The target is a Streptomyces NucA/NucB deoxyribonuclease domain-containing protein.

Target sequence: MFVVDGSRTPKIAINDKSAIDAGHPFLLTAMRNSKDGYLNRELAGCGKSVWNGPQSCDEYPFASTFEGGIGAQTMGVPVAEQRTQFRDLGKFMSTNRMKRGDQFLVAVTNVRREHGIYIAG

Starting nanobody, numbered sequentially along the chain: EVQLVESGGGLVQPGRSLTLSCAASGFTVSDYNVGWYRQAPGKQRELVAAIAPTRIRYADSVKGRFTISRDNAKNSIYLQMNSLRPEDTALYYCAARDSEVGRSPIYWGQGTQVTVSS

The two are predicted to dock like this:
């Protein structure tokens, strides 16, 4: 299980939790191919940065999964969060010896919803 | 108004071919990321093939059998499906998203049914 922690990456956790609540899958399939991952970013509209300054385009489902691409939910997040997520997901896949086609569950922690608003931390 | 209208689905025998078409209106297909998804009963919707402005992606299960293309003059997207198998049976959707905007909405067609059966 890959855990997205709202206390570590609050904006990413909000995007992921809201996407899962909206019906995006939480059982994802690893692609293990960086070229296909960059294409998924392009397909989601994150390949050409339209975000200013220190923000990056975040995607759920993750660009490194077969479920990513055109259908992904996107949100602007701090670049520092994106770097943390990249390292965390990379470490998760390496530690678990994930191969192309292996599935994993996503859980989001430290995010709550109050009156339709997502709050992380 | 953005619209995507799929056609070309039907019942075919295993090993045969079909061509799906997606007619687009309200936007220019060359300016958008476009693709085909499918959904079989009881399964999650999955990407079959997609075209970004510079690259094409296929699902592993269809590589070498399916070909995505677009015709900018007809503002249409096509899926040529060869060597069809029973597991290709699904409702096939055309999808589009503006390639220049990171928060652009996703547009979906209504779907066209492909049934591969003896």
């Amino acid at each position: 299980m890959f855990v997205v922690d709202g206390s570590r990456t609050p904006k990413i956790a909000i995007n992921d939790k809201s996407a899962i609540d909206a019906g995006h899958p939480f059982l994802l399939t690893a692609m293990r191919n960086s070229k296909d991952g960059y294409l998924n970013r392009e397909l989601a509209g994150c390949g050409k940065s339209v975000w200013n300054g220190p923000q990056s385009c975040d995607e759920y489902p993750f660009a490194s999964t077969f479920e990513g691409g055109i259908g992904a939910q996107t949100m602007g997040v701090p670049v520092a969060e994106q770097r943390t997520q990249f390292r965390d997901l990379g470490k998760f896949m390496s530690t678990n010896r994930m191969k192309r086609g292996d599935q994993f569950l996503v859980a989001v922690t430290n995010v709550r919803r109050e009156h339709g608003i997502y709050i992380a931390g | 108004e953005v619209q995507l209208v799929e056609s070309g689905g039907g019942l075919v025998q295993p090993g045969r071919s079909l061509t799906l078409s997606c007619a687009a209106s309200g936007f220019t297909v060359s300016d958008y990321n476009v693709g085909w998804y499918r959904q079989a009963p009881g399964k999650q919707r999955e990407l079959v093939a997609a075209i970004a402005p510079t690259r094409i992606r296929y699902a592993d299960s269809v590589k070498g059998r399916f070909t995505i293309s677009r015709d900018n003059a007809k503002n249409s997207i096509y899926l040529q499906m060869n060597s069809l198998r029973p597991e290709d049976t699904a409702l096939y959707y055309c999808a589009a998203r503006d390639s220049e905007v990171g928060r652009s909405p996703i547009y979906w067609g209504q779907g066209t049914q492909v049934t591969v059966s003896s």

All structures and binding outcomes here are computed predictions, and none comes from an assay.

We begin with G102P, a predicted hit comparable to the starting design, our template. In the binder's CDR3, Gly102 only grazes the target's Gly45 and Trp51, whereas proline rests against Trp51. CDR2 also picks up contacts, but these bring no clear benefit, so we keep the template.

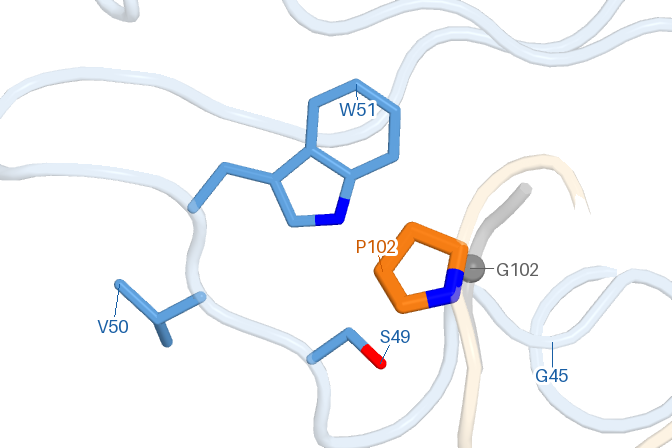
G102P with target Gly45, Ser49, Val50 and Trp51, showing the old side chain in gray, the new in orange and target residues in blue. Dashes in these pictures mark polar contacts in a single prediction; a bond that most other predictions lack is treated as absent in the text.

Introducing G35D/I51M/I56V is predicted to lower binding sharply. The binder's Gly35, in CDR1, brushes target Ile70, while its CDR2 residues Ile51 and Ile56 brush target Leu43 and Leu39. The variant has no reliable bound arrangement. A charge near Ile70 may be unwelcome, but we cannot separate the three mutations.

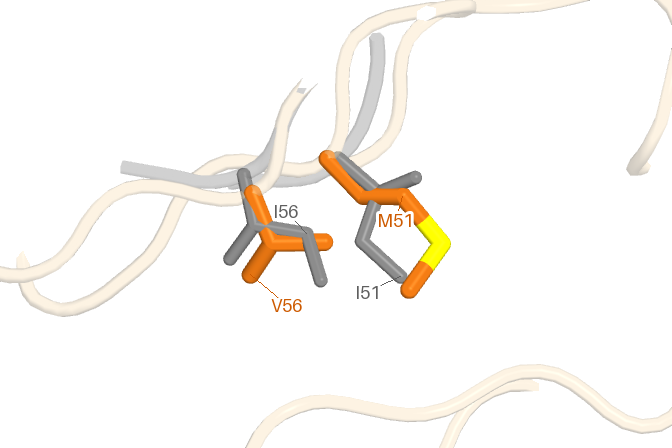
I51M and I56V laid onto the template's pose, with no target residue near enough to draw.

From what the model says, N33L/R57M/R97F likely diminishes binding greatly. In the template, Asn33 of CDR1 hydrogen-bonds to the target backbone at Glu42 and Leu43, Arg57 of CDR2 bonds to target Asn40, and Arg97 of CDR3 bonds to the target backbone at Ile70 and Ala72. The hydrophobic replacements cannot supply these bonds, which may be why no convincing complex emerges.

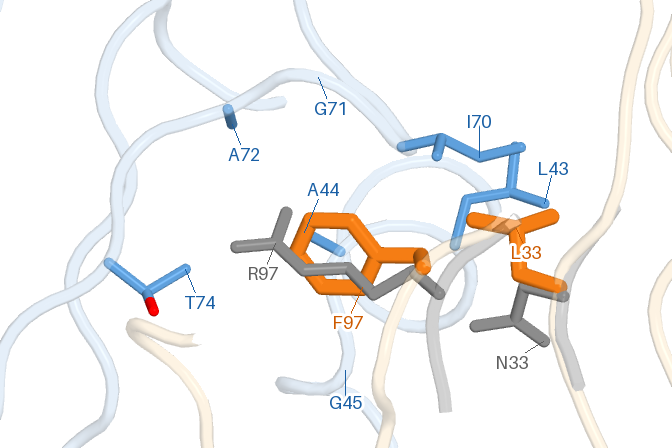
R97F and N33L on the template's pose, near target Leu43, Ala44, Ile70 and Ala72.

Given R97L alone, predicted binding drops steeply, and the binder's placement becomes uncertain. Besides donating hydrogen bonds, Arg97 lies against the target's Ala44 and Ile70. Leucine offers a nonpolar surface too, so we infer that arginine's reach and polar tip are what matter.

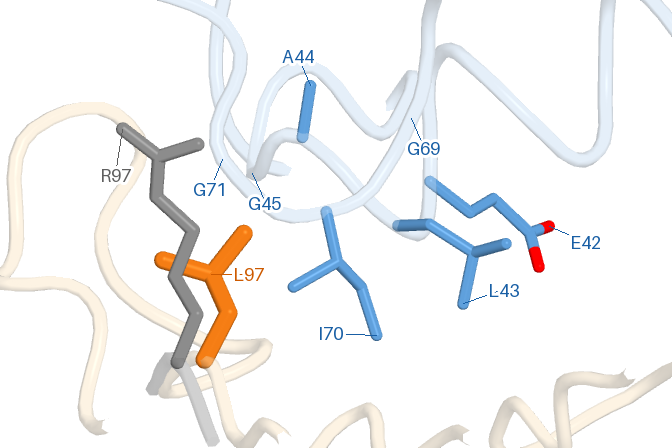
R97L with target Leu43, Ala44, Ile70 and Gly71.

Next we evaluate R57L/R103H, and the computed call is neutral. The binder's Leu57 gives up the bond to target Asn40, keeps contact with Leu39 and adds Asp36. In CDR3, Arg103 leans on target Trp51; histidine retains that contact, meets Thr74 and Met75, and bonds to the backbone of Thr74 and Gly76. A loss and a gain may cancel, or both may be small. The template stands.

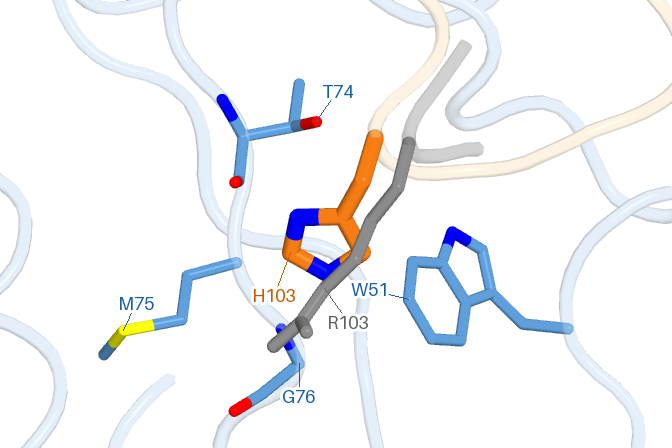
R103H with target Trp51, Thr74, Met75 and Gly76.

The T54I/R97S variant should, by prediction, bind far less tightly than the template. Isoleucine removes the CDR2 hydroxyl that bonds to target Glu42, and serine is probably too short to reach the backbone that Arg97 holds. No dependable complex results. Losing Arg97 could suffice, so the cost of T54I remains unknown.

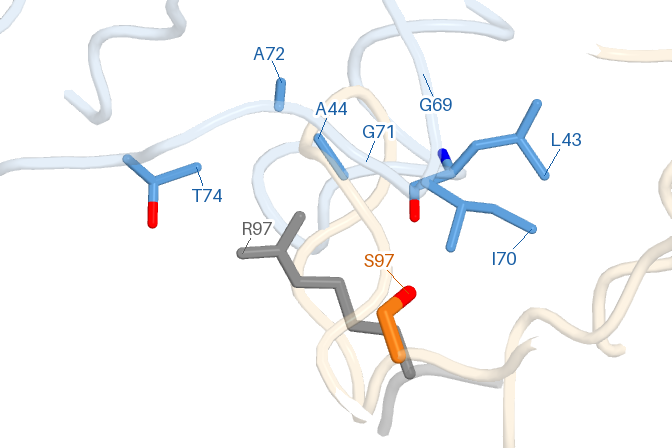
R97S on the template's pose, near target Ala44, Ile70 and Ala72.

The binder with N33V/R55T is a much weaker predicted hit than the template, with no settled position on the target. Valine lacks the amide with which Asn33 grips the target helix, and threonine has less reach than CDR2's Arg55, which lies against target Leu39. Either loss could contribute.

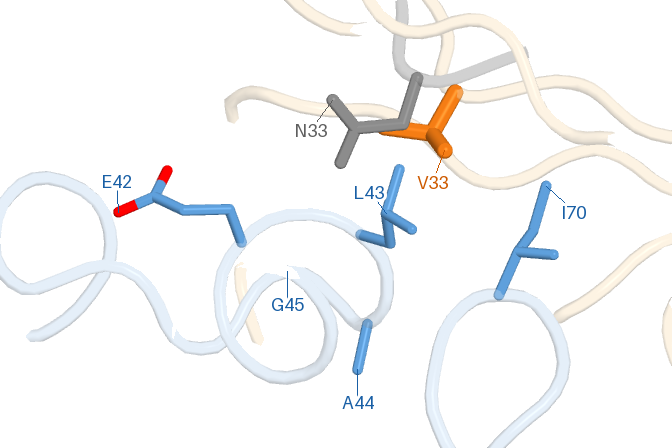
N33V with target Glu42, Leu43, Ala44 and Ile70.

Introducing R103Y/I106V is expected to raise binding. The binder's residue 103 trades target Trp51 for Cys57, Thr74, Met75 and Gly76, plausibly because a flat ring sits well along that strand. Also in CDR3, Val106 preserves isoleucine's contacts with target Ile70 and Gly71. Elsewhere, the binder's Ala52 meets target Leu43, and its Arg55 bonds to the backbone of target Lys35. Neither mutation is tested alone, and both enter the new template.

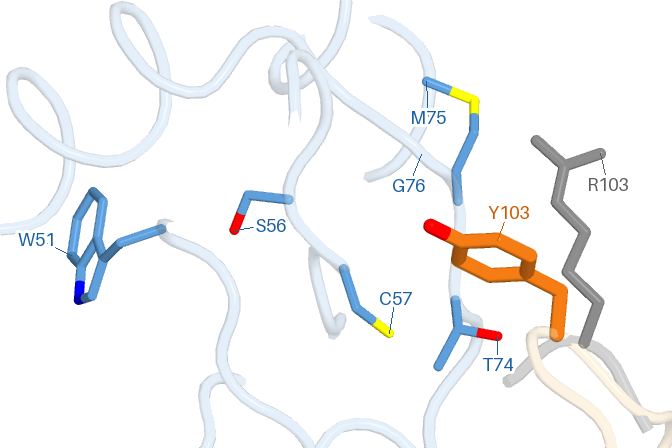
R103Y with target Trp51, Cys57, Thr74, Met75 and Gly76.

According to the model, A50L likely diminishes binding severely. Ala50, in the binder's CDR2, sits against target Leu43, and with leucine there the binder cannot be placed reliably. The methyl group probably fills the available space already, so extra hydrophobic bulk would push the partners apart.

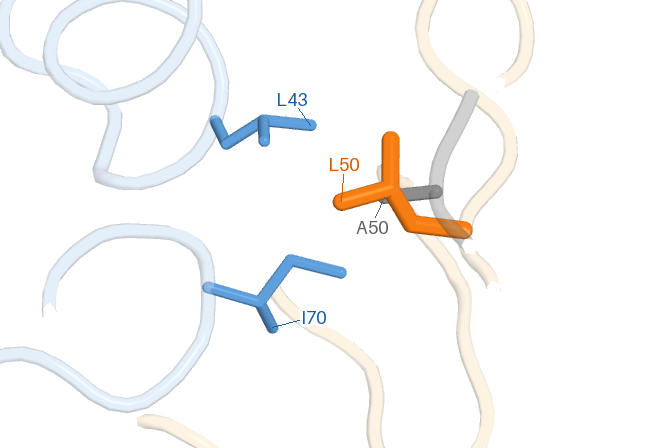
A50L with target Leu43 and Ile70.

With N33L/R97Y, modelled binding falls a long way, and no credible complex remains. The template's Asn33 still holds the target helix, and its Arg97 now bonds to the target backbone at Ala44 as well as Ile70 and Ala72. Leucine has no side-chain donor, and tyrosine's hydroxyl seems a poor substitute for a guanidinium group that can serve several acceptors.

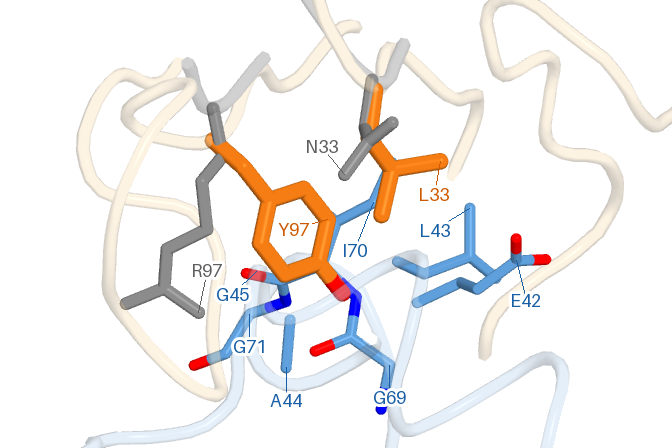
R97Y and N33L on the template's pose, near target Glu42, Leu43, Ala44 and Ile70.

We now evaluate G102P on the current template, and the prediction is favorable. The binder's Gly102 has no lasting contact here, and proline merely skims target Gly45, so contacts do not explain the gain. Proline may stiffen CDR3 in a shape that helps once Tyr103 and Val106 are present, which would fit its earlier neutral result. We carry it forward.

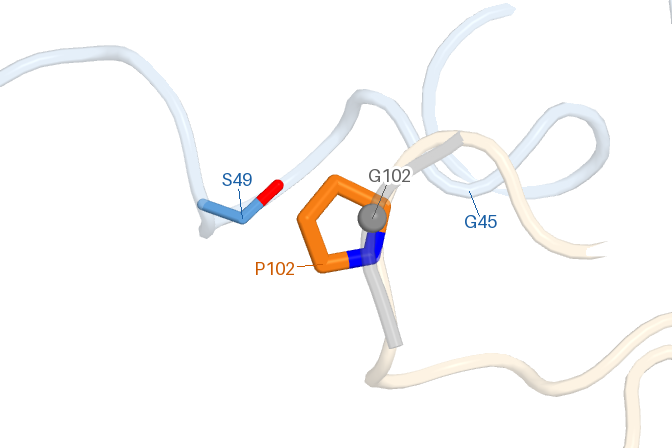
G102P with target Gly45 and Ser49.

The P53D/E100Q/Y103N variant is expected to bind more tightly than the template. In CDR2, Pro53 just reaches target Glu42, and aspartate finds no stable partner. In CDR3, Glu100 forms a salt bridge with target Lys48, while glutamine only grazes Val50. The binder's Asn103 exchanges tyrosine's broad contact for a hydrogen bond to target Thr74 and contact with Trp51. Meanwhile, its Pro102 settles against target Val50 and Trp51, and its Arg97 against Ile70. A better-seated CDR3 may outweigh the lost salt bridge, though no single mutation can take the credit. All three join the template.

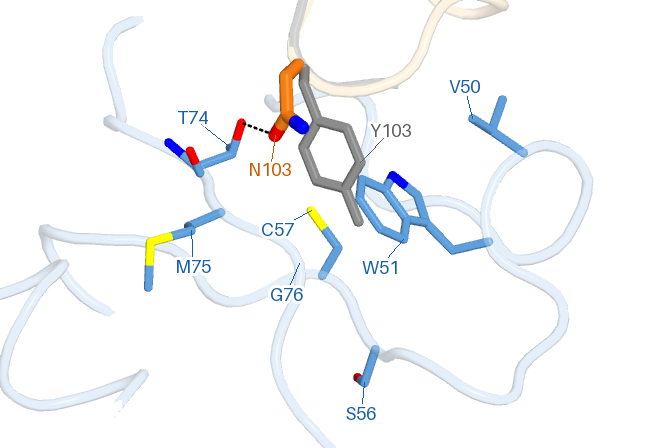
Y103N with target Val50, Trp51, Cys57 and Thr74.

The binder with N33L/N103H is predicted to be a far weaker hit, and its bound position is unresolved. It replaces both Asn33, which bonds to the target helix, and Asn103, which bonds to target Thr74. Histidine at 103 is tolerated in R57L/R103H, so suspicion falls on N33L, although the templates differ.

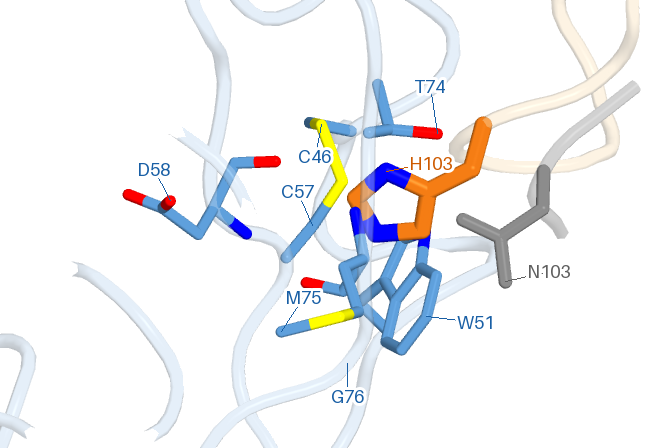
N103H on the template's pose, near target Trp51, Cys57, Thr74 and Gly76.

Introducing I56L/R57T lowers computed binding substantially. The binder's residue 56 skims target Leu39 either way. Its Arg57, however, now lies against target Leu39, Asn40 and Phe66, bonding to Asn40 and the backbone of Phe66 and Gly68. Threonine keeps only the Leu39 contact, which probably explains the drop. Leucine's earlier tolerance at 57 may reflect arginine's smaller role in that template, or compensation by His103.

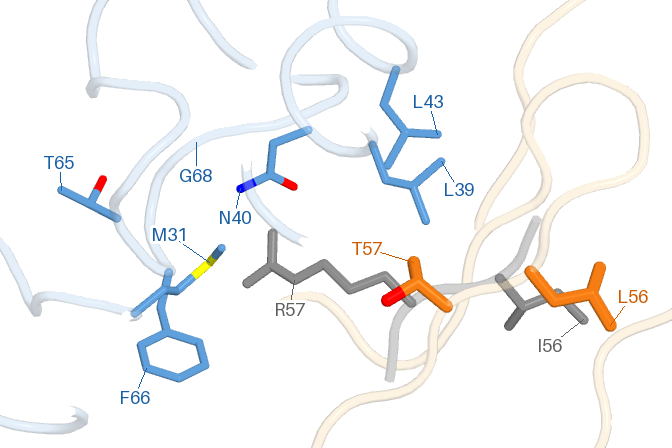
R57T and I56L with target Leu39, Asn40, Phe66 and Gly68.

From what the model says, N33I likely weakens binding by a wide margin. Isoleucine touches target Leu43 and Ile70, and the binder's Arg57 gains contact with Leu43, but the hydrogen bonds to the backbone of Glu42 and Leu43 vanish. With position 33 isolated, we can infer that added hydrophobic contact does not repay those bonds.

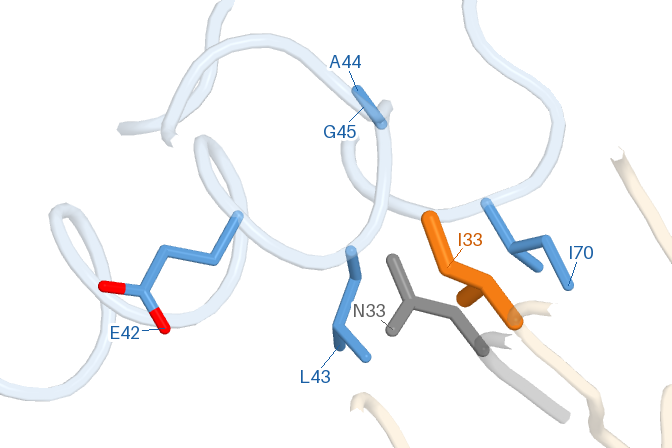
N33I with target Glu42, Leu43 and Ile70.

Given N33Q/R55G/I56V, predicted binding drops. The binder's Gln33 keeps the backbone bond to target Glu42 and touches Glu42 and Leu43, but loses the bond to Leu43. Gly55 surrenders most of arginine's contact with target Leu39, Val56 remains marginal, and Arg57 leaves Leu39 too. New bonds from the binder's Asp53 and Thr54 to target Glu42 do not compensate. Keeping an amide may explain why this loss is milder than with hydrophobic residues at 33, but the other mutations blur the comparison.

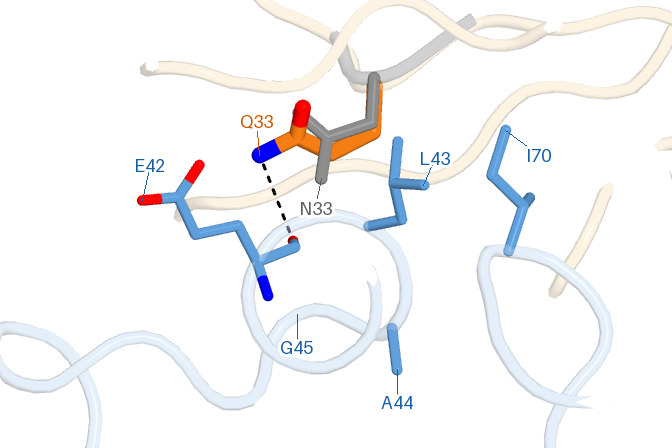
N33Q with target Glu42, Leu43, Ala44 and Ile70.

The best design overall carries P53D/E100Q/G102P/R103N/I106V. It is predicted to bind far better than the start, with a confidently modelled interface.

Its sequence: EVQLVESGGGLVQPGRSLTLSCAASGFTVSDYNVGWYRQAPGKQRELVAAIADTRIRYADSVKGRFTISRDNAKNSIYLQMNSLRPEDTALYYCAARDSQVPNSPVYWGQGTQVTVSS

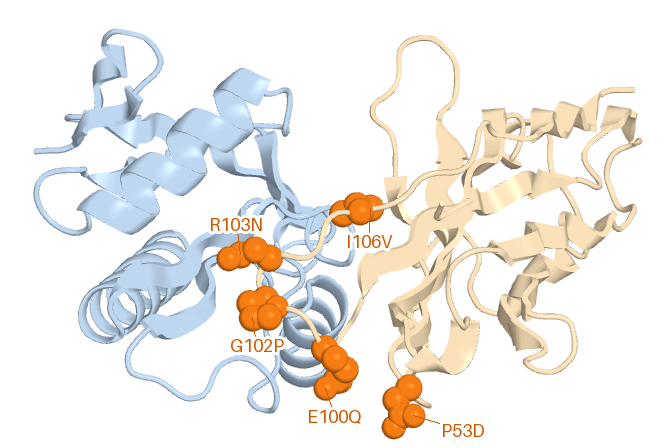
The whole final complex, with the target pale blue, the binder pale orange and side chains that differ from the start as orange spheres.

So what does this target want? The predictions favor polar side chains that reach its backbone: asparagine at binder position 33 for Glu42 and Leu43, and arginine at 97 for Ala44, Ile70 and Ala72. In the best design they also favor arginine at 57, spanning target Asn40, Phe66 and Gly68. The binder's framework adds contacts that no variant tests, including Tyr37 with target Gly71 and Asp60 with target Arg100.

Around these, the predictions favor compact binder residues: alanine at 50 against target Leu43, and proline at 102, given suitable neighbors, against Val50 and Trp51. Valine serves at 106 against target Ile70 and Gly71. Binder position 103 accepts several side chains, with asparagine bonding to target Thr74 in the best combination. What the predictions tell us to avoid is bulk at 50, probably a short side chain at 57, and above all trading the hydrogen bonds at 33 or 97 for hydrophobic contact.